# Designing a nanobody against an uncharacterized Escherichia coli endonuclease

Target, an uncharacterized E. coli endonuclease: DIHGRVVRVLDGDTIEVMDSRKAVRIRLVNIDAPEKKQDYGRWSTDMMKSLVAGKTVTVTYFQRDRYGRILGQVYAPDGMNVNQFMVRAGAAWVYEQYNTDPVLPVLQNEARQQKRGLWSDADPVPPWIWRHRK

Starting nanobody, numbered sequentially along the chain: QVQLVESGGGLVQAGGSLRLSCTASGYSIRNPVLAWYRQAPGKERELVAAITTYGSTNYADSVKGRFTISRDNTKNTVSLQMDSLKPEDTAVYYCNALGIVITPGRTSNFWGQGTQVTVSS

Predicted starting complex, target first:
Amino acid sequence: DIHGRVVRVLDGDTIEVMDSRKAVRIRLVNIDAPEKKQDYGRWSTDMMKSLVAGKTVTVTYFQRDRYGRILGQVYAPDGMNVNQFMVRAGAAWVYEQYNTDPVLPVLQNEARQQKRGLWSDADPVPPWIWRHRK
Amino acid sequence: QVQLVESGGGLVQAGGSLRLSCTASGYSIRNPVLAWYRQAPGKERELVAAITTYGSTNYADSVKGRFTISRDNTKNTVSLQMDSLKPEDTAVYYCNALGIVITPGRTSNFWGQGTQVTVSS
């Protein structure tokens, strides 16, 4: 596990954590946040900041992606699962194709029903679709 | 326990304004999302507006440009300025917090009791 202070929030699904003397980039596993320029991108980034900015987090992981980012579950100091909260708050989508956390779809459905964050849009566009639009 | 206390509802003429206020108090350590929902008779509760700790907002399409949500993080207060009111805005308005409880780091969805807003023609 990594235990370290969050030194940067890049967007709603990517943060940097100080691991000893080296900042390590963490990609939150199972979720996909709106891109910075996509609708609700700022909503998503602000949510991540409110949860983790400047705090010491615990990251559990089994792999890195091909860009060297750690694909991880992030826990706040009080044990709260940040990946799950992002979905519950309507700040990120569940990657249904690759999802390994059975709680995430339940939280996404709650967020949809409560019209939270990105779900307040009548026709929300997944980030993986948006990335292929120009 | 988190307590949400709304104020500012009432009767107003169409075209008028009201300001709703809500204070989230009690034992939640943070409320990353504060929001207003409304429910008209015979309809499902719908989101009106929401705001994050850092000031990101979203609004229902029906209220964009007319309503403004704001919050005061030091007082844990959320407000909804409602301008250019229409009869279709008539509803019970509910304060909502998606909050983090001090122990054991759980999250919960908290609701106020609601305040009536009535917009007459």
């Amino acid at each position: 596990d990594i235990h370290g202070r969050v030194v940067r929030v890049l967007d709603g699904d990517t943060i940097e954590v100080m691991d000893s003397r080296k900042a390590v980039r963490i990609r939150l596993v199972n979720i996909d946040a709106p891109e910075k320029k996509q609708d609700y991108g700022r909503w998503s980034t602000d949510m991540m900041k409110s949860l983790v900015a400047g705090k010491t987090v615990t990251v559990t992981y089994f792999q890195r992606d091909r860009y060297g980012r750690i694909l991880g579950q992030v826990y706040a100091p009080d044990g709260m699962n940040v990946n799950q909260f992002m979905v519950r708050a309507g700040a990120a989508w569940v990657y249904e194709q690759y999802n390994t956390d059975p709680v995430l779809p339940v939280l996404q459905n709650e967020a949809r029903q409560q019209k939270r964050g990105l779900w307040s849009d009548a026709d929300p566009v997944p980030p993986w679709i948006w990335r292929h639009r120009k | 326990q988190v307590q949400l206390v709304e104020s500012g509802g009432g009767l107003v003429q169409a075209g008028g304004s009201l300001r709703l206020s809500c204070t989230a108090s009690g034992y939640s350590i943070r409320n990353p999302v504060l929001a207003w929902y409304r429910q008209a008779p015979g309809k499902e509760r719908e989101l009106v507006a929401a705001i994050t700790t850092y000031g990101s907002t979203n609004y229902a399409d029906s209220v964009k440009g007319r309503f403004t949500i704001s919050r005061d993080n030091t007082k844990n207060t959320v407000s909804l300025q409602m301008d250019s009111l229409k009869p279709e805005d008539t509803a019970v308005y509910y304060c909502n917090a998606l909050g983090i409880v001090i122990t054991p780091g759980r999250t919960s969805n908290f609701w106020g009791q609601g305040t009536q807003v009535t917009v007459s023609s």

All structures here were modelled, and every binding effect is a prediction made by evaluating those models rather than a measurement.

## CDR2 and the target's Trp43

Let's talk about I51N. It didn't appreciably change predicted binding, so the starting design remained the reference. The binder's Ile51, in CDR2, had no consistent target contact, and Asn only grazed the target's Trp43, suggesting that this side chain mattered little to the interface.

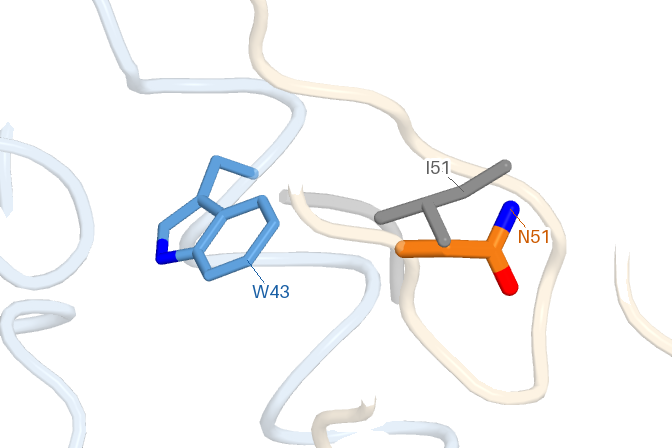
I51N beside the target's Trp43, with the old side chain gray, the new one orange and target residues blue. These views use one predicted model apiece and draw its polar contacts as dashes; only those that persist from model to model count as bonds in the text.

With N58E+L98W, the binder was predicted to bind far less readily. Its Asn58 had rested against Trp43 and hydrogen-bonded to the target's Ser120, while Leu98 in CDR3 had nestled among the target's Phe85, Arg88, Ala89 and Arg116. The variant had no reliable pose. Either the new charge or the bulky indole could have been responsible.

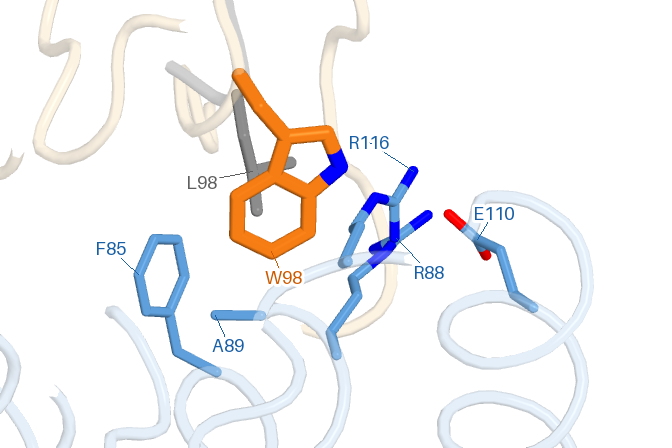
L98W among the target's Phe85, Arg88, Ala89, Glu110 and Arg116.

The T52P variant greatly underperformed the reference in predicted binding. The binder's Thr52 had leaned on Trp43, and with Pro the model couldn't settle on a pose. Proline restricts the backbone and lacks an amide hydrogen, so it may have distorted CDR2.

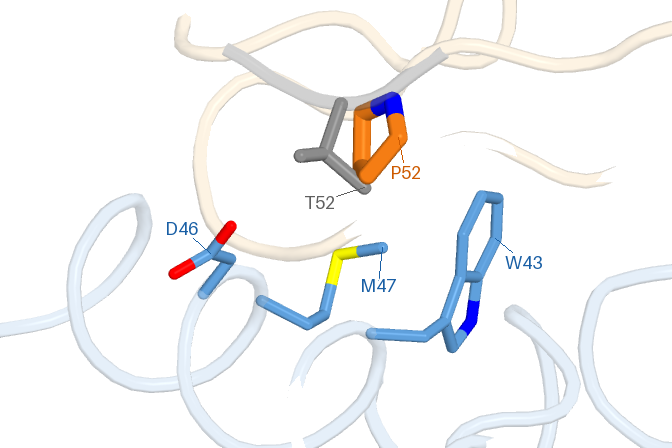
T52P laid onto the earlier pose, near the target's Trp43, Asp46 and Met47.

## CDR2 and CDR3 along the target's helices

Carrying T103S, the binder was expected to bind much like the reference, and the edit wasn't kept. Neither residue held a target contact at this CDR3 position. Nearby, the binder's Ile100 picked up Phe85 while its Thr107 lost the target's Met80, perhaps an even trade.

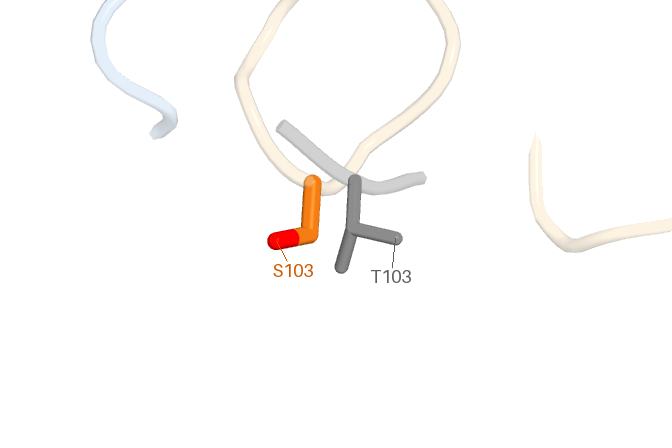
T103S, with no target residue close enough to draw.

Against the reference, G55Y+T107V came out better in predicted binding and became the new reference. Position 55 in CDR2 had no lasting contact as Gly or Tyr. Val107 kept Thr's contacts with Met80 and Phe85 but lost its hydrogen bonds to Arg88, and the binder's Val33 slipped off Trp43. A nonpolar side chain plausibly suited Met80 and Phe85, though neither edit was tested alone.

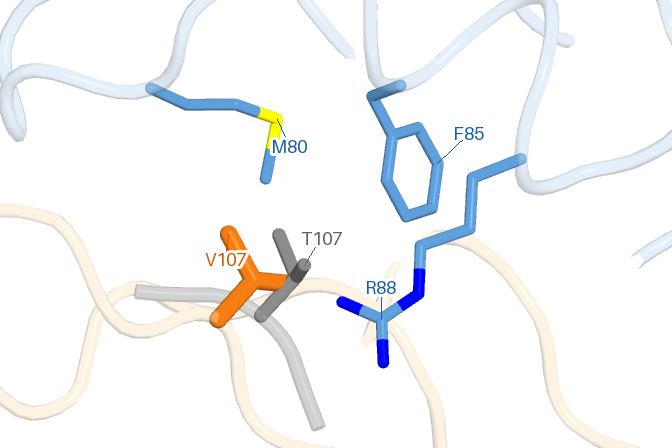
T107V beside the target's Met80, Phe85 and Arg88.

Now consider N58L+V107W, which hurt predicted binding. In the reference, Asn58 hydrogen-bonded to both Ser120 and the backbone of the target's Gly117. Leu touched the target's Tyr40, Trp43 and Gly117 but couldn't supply those bonds. Trp107 added contact with the target's Gln84 and Arg88, including a backbone hydrogen bond to Arg88, while the binder's Val101 lost Met80. The missing bonds at 58 may have outweighed the extra surface, but Trp could also have been at fault.

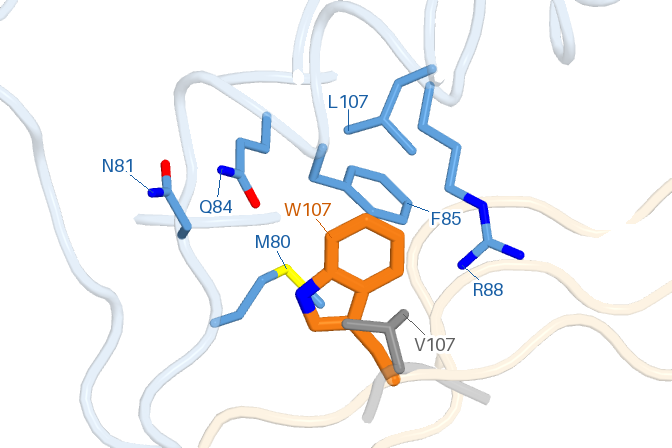
V107W near the target's Met80, Gln84, Phe85 and Arg88.

Once T53D was in, modelled binding fell sharply. Asp touched the target's Ser50 just as this CDR2 Thr had, but the pose shifted and Val101 came off Met80. A carboxylate may have been unwelcome so close to the helix bearing the target's Asp46.

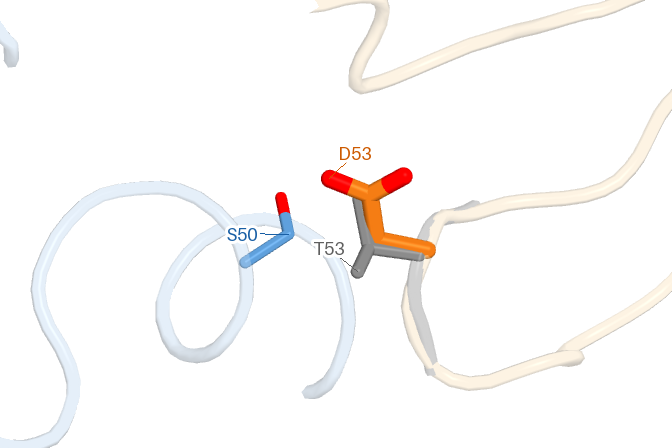
T53D next to the target's Ser50.

## CDR1 and the edge of CDR3

The N31I variant outperformed the reference in predicted binding and replaced it. Neither Asn nor Ile maintained a target contact from this CDR1 position. However, the binder's neighboring Arg30 gained a salt bridge to the target's Asp78 and a hydrogen bond to the Ser50 backbone, while also approaching the like-charged Lys55. Val101 lost Asp78 and Met80. The benefit was probably indirect, perhaps through the loop's shape.

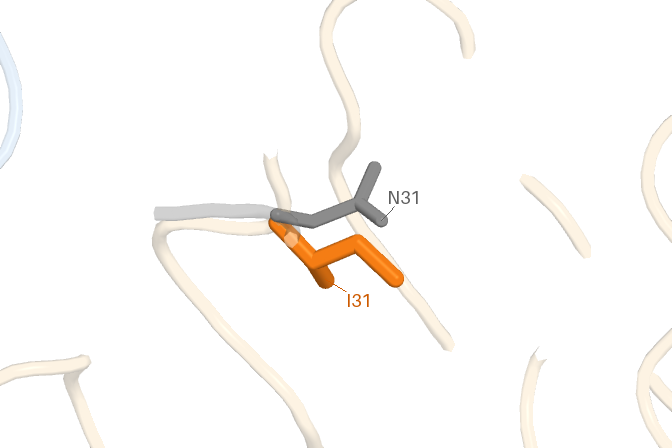
N31I, with no target residue within drawing range.

Carrying V33W, the binder was predicted to bind far worse than the reference. Val33 in CDR1 had sat against the target's Trp43 and Met47, and Trp reached further, to Arg116 and Gly117. Meanwhile the binder's Ala50 and Asn58 both lost Trp43. The larger ring seems to have crowded its neighbors out of useful contacts.

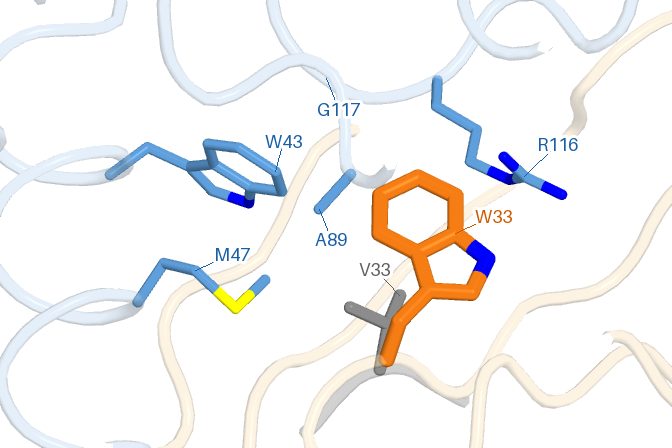
V33W among the target's Trp43, Met47, Ala89, Arg116 and Gly117.

For S108G, the computed result was better binding, making this the next reference. Ser108 in CDR3 had no persistent target contact, and Gly merely brushed Arg88. That hardly explains the gain, though glycine's backbone freedom might have helped the loop settle.

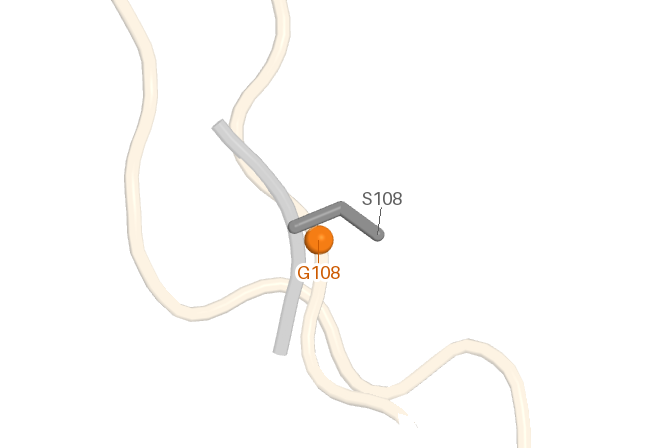
S108G, with no target residue near enough to show.

## Around Trp43, Gly117 and Ser120

Let's look at N58Y. It badly hurt predicted binding. Tyr touched Ser120 but gave up Asn's two hydrogen bonds and its contact with Trp43, and Ala50 lost Trp43 as well. The site appeared to need a compact amide, whose reach a long aromatic side chain couldn't reproduce.

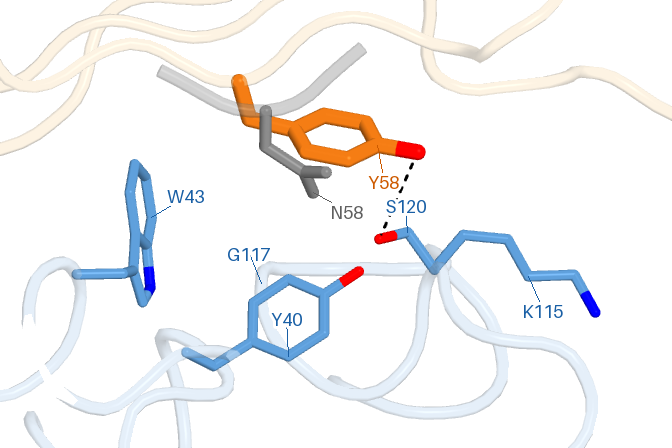
N58Y near the target's Tyr40, Trp43, Lys115, Gly117 and Ser120.

Given A50M+T57Y, the binder was expected to bind much less readily. Met50 kept Ala's contact with Trp43 and extended to Arg116 and Gly117, while Tyr57 lost Thr's faint touch on Trp43. Asn58 picked up Tyr40 but lost Trp43 and its bond to Gly117. Met may have intruded on Asn58's space, although these two CDR2 edits weren't separated.

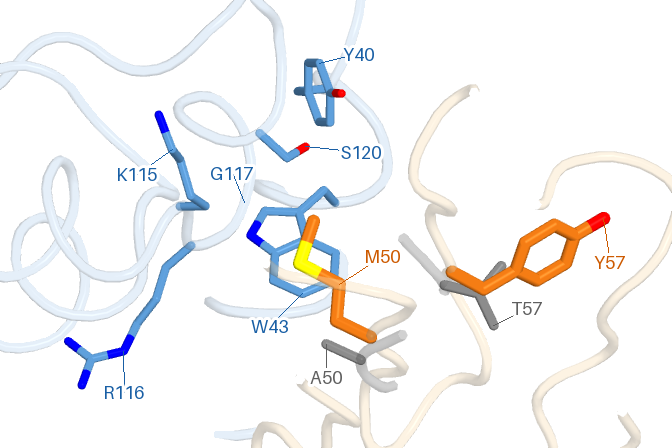
A50M+T57Y near the target's Tyr40, Trp43, Arg116, Gly117 and Ser120.

## The Phe85 patch and the neighboring helix

The binder with P32V+Y55D fell far short of the reference in predicted binding. Pro32 in CDR1 had touched both Phe85 and the target's Leu51, whereas Val kept only Phe85, and Leu98 lost Arg88. Position 55 still had no regular contact. Losing proline's fit and rigidity could explain the drop, but so could replacing Tyr55 with an acid.

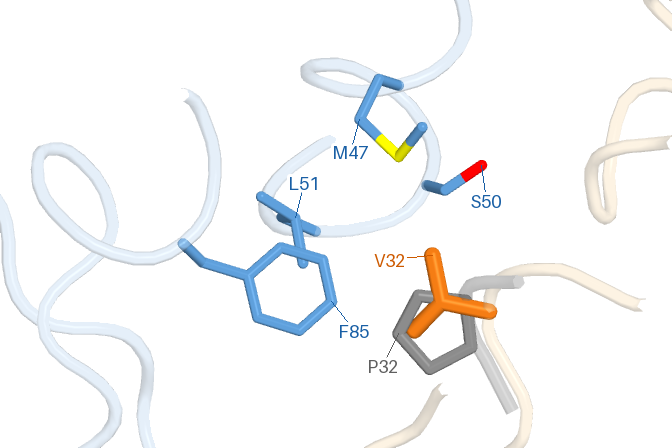
P32V near the target's Met47, Ser50, Leu51 and Phe85.

Carrying G99D+P104D, the binder had far weaker modelled binding. In CDR3, Gly99 had skimmed Met80 and Phe85, and Asp skimmed only Phe85. Position 104 lost its light touch on Asp78. Such small contact changes explained little. Placing acids near a nonpolar patch and an acidic residue may have been costly, as may removing loop-shaping Gly and Pro.

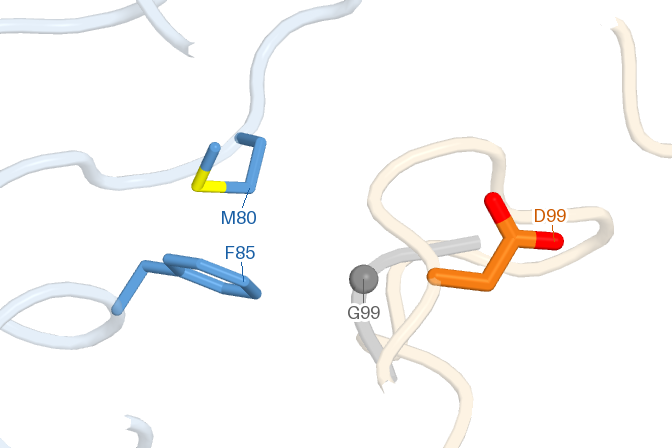
G99D beside the target's Met80 and Phe85.

Compared with the reference, A50S was predicted to be worse. Ala's methyl group had rested on Trp43, while Ser made only glancing contact, and Leu98 again lost Arg88. A hydroxyl probably suited the indole's nonpolar surface less well.

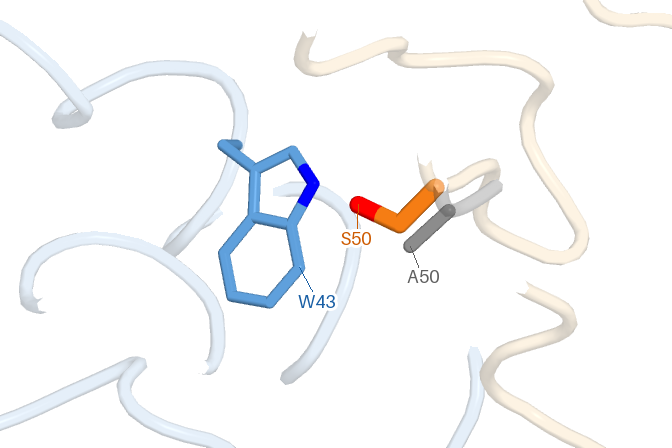
A50S next to the target's Trp43.

Then there was Y54I+N58Y, which severely hurt predicted binding and left no dependable pose. The binder's Tyr54 had lain along the target's Asp46, Lys49 and Ser50, and Asn58 had hydrogen-bonded to Gly117 and Ser120. N58Y was already very damaging alone, so this said little about Ile54.

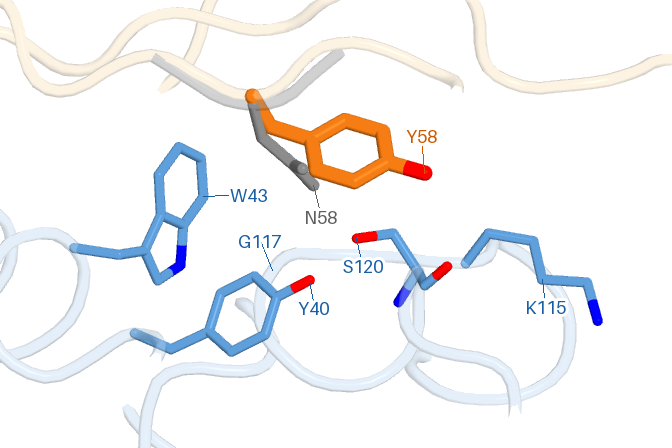
N58Y laid onto the earlier pose, near the target's Tyr40, Trp43, Lys115, Gly117 and Ser120.

## What this target wants from a binder

The best design carried N31I+G55Y+T107V+S108G, and its predicted binding was far better than the starting design's, with a confidently modelled interface.

Final sequence: QVQLVESGGGLVQAGGSLRLSCTASGYSIRIPVLAWYRQAPGKERELVAAITTYYSTNYADSVKGRFTISRDNTKNTVSLQMDSLKPEDTAVYYCNALGIVITPGRVGNFWGQGTQVTVSS

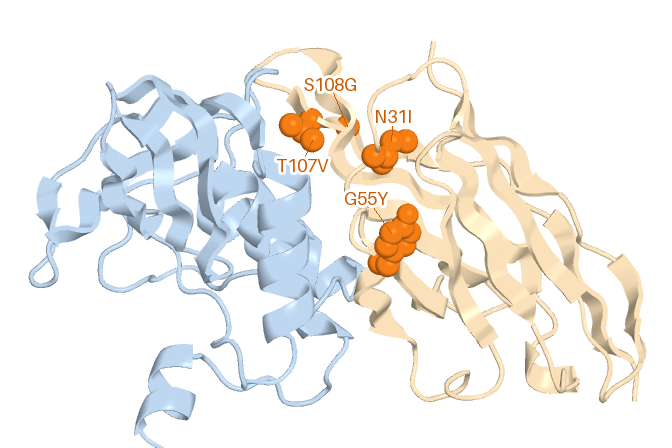
The final complex, with the target pale blue, the binder pale orange and side chains that differ from the start as orange spheres.

The predictions favored compact side chains around the target's Trp43 and Met47: small, nonpolar Ala50 and Val33, with Thr52 alongside. At 58 they favored Asn, which touched Trp43 while hydrogen-bonding to Gly117 and Ser120. Every variant replacing it did worse, though only Tyr was tested alone. Tyr54 lay along the same helix as Trp43, and the binder's Ser56 hydrogen-bonded to Asp46.

Around Phe85 and Met80, the favored design presented modest nonpolar residues: Pro32, Leu98, Val101 and Val107, whose backbone bonded to Arg88 in the final model. In the framework, Tyr37 hydrogen-bonded to the backbone of the target's Gln114 and Leu47 touched its Lys115, though neither was varied.

The predictions disfavored extra bulk near Trp43, Ser at 50, Pro at 52 and Asp at 53. Other added acids also fared poorly, but only in paired edits. Gains came mostly with edits at positions making little direct contact, namely Ile31, Gly108 and, alongside Val107, Tyr55. Overall, the models favored preserving the snug central contacts and adjusting the loops around them.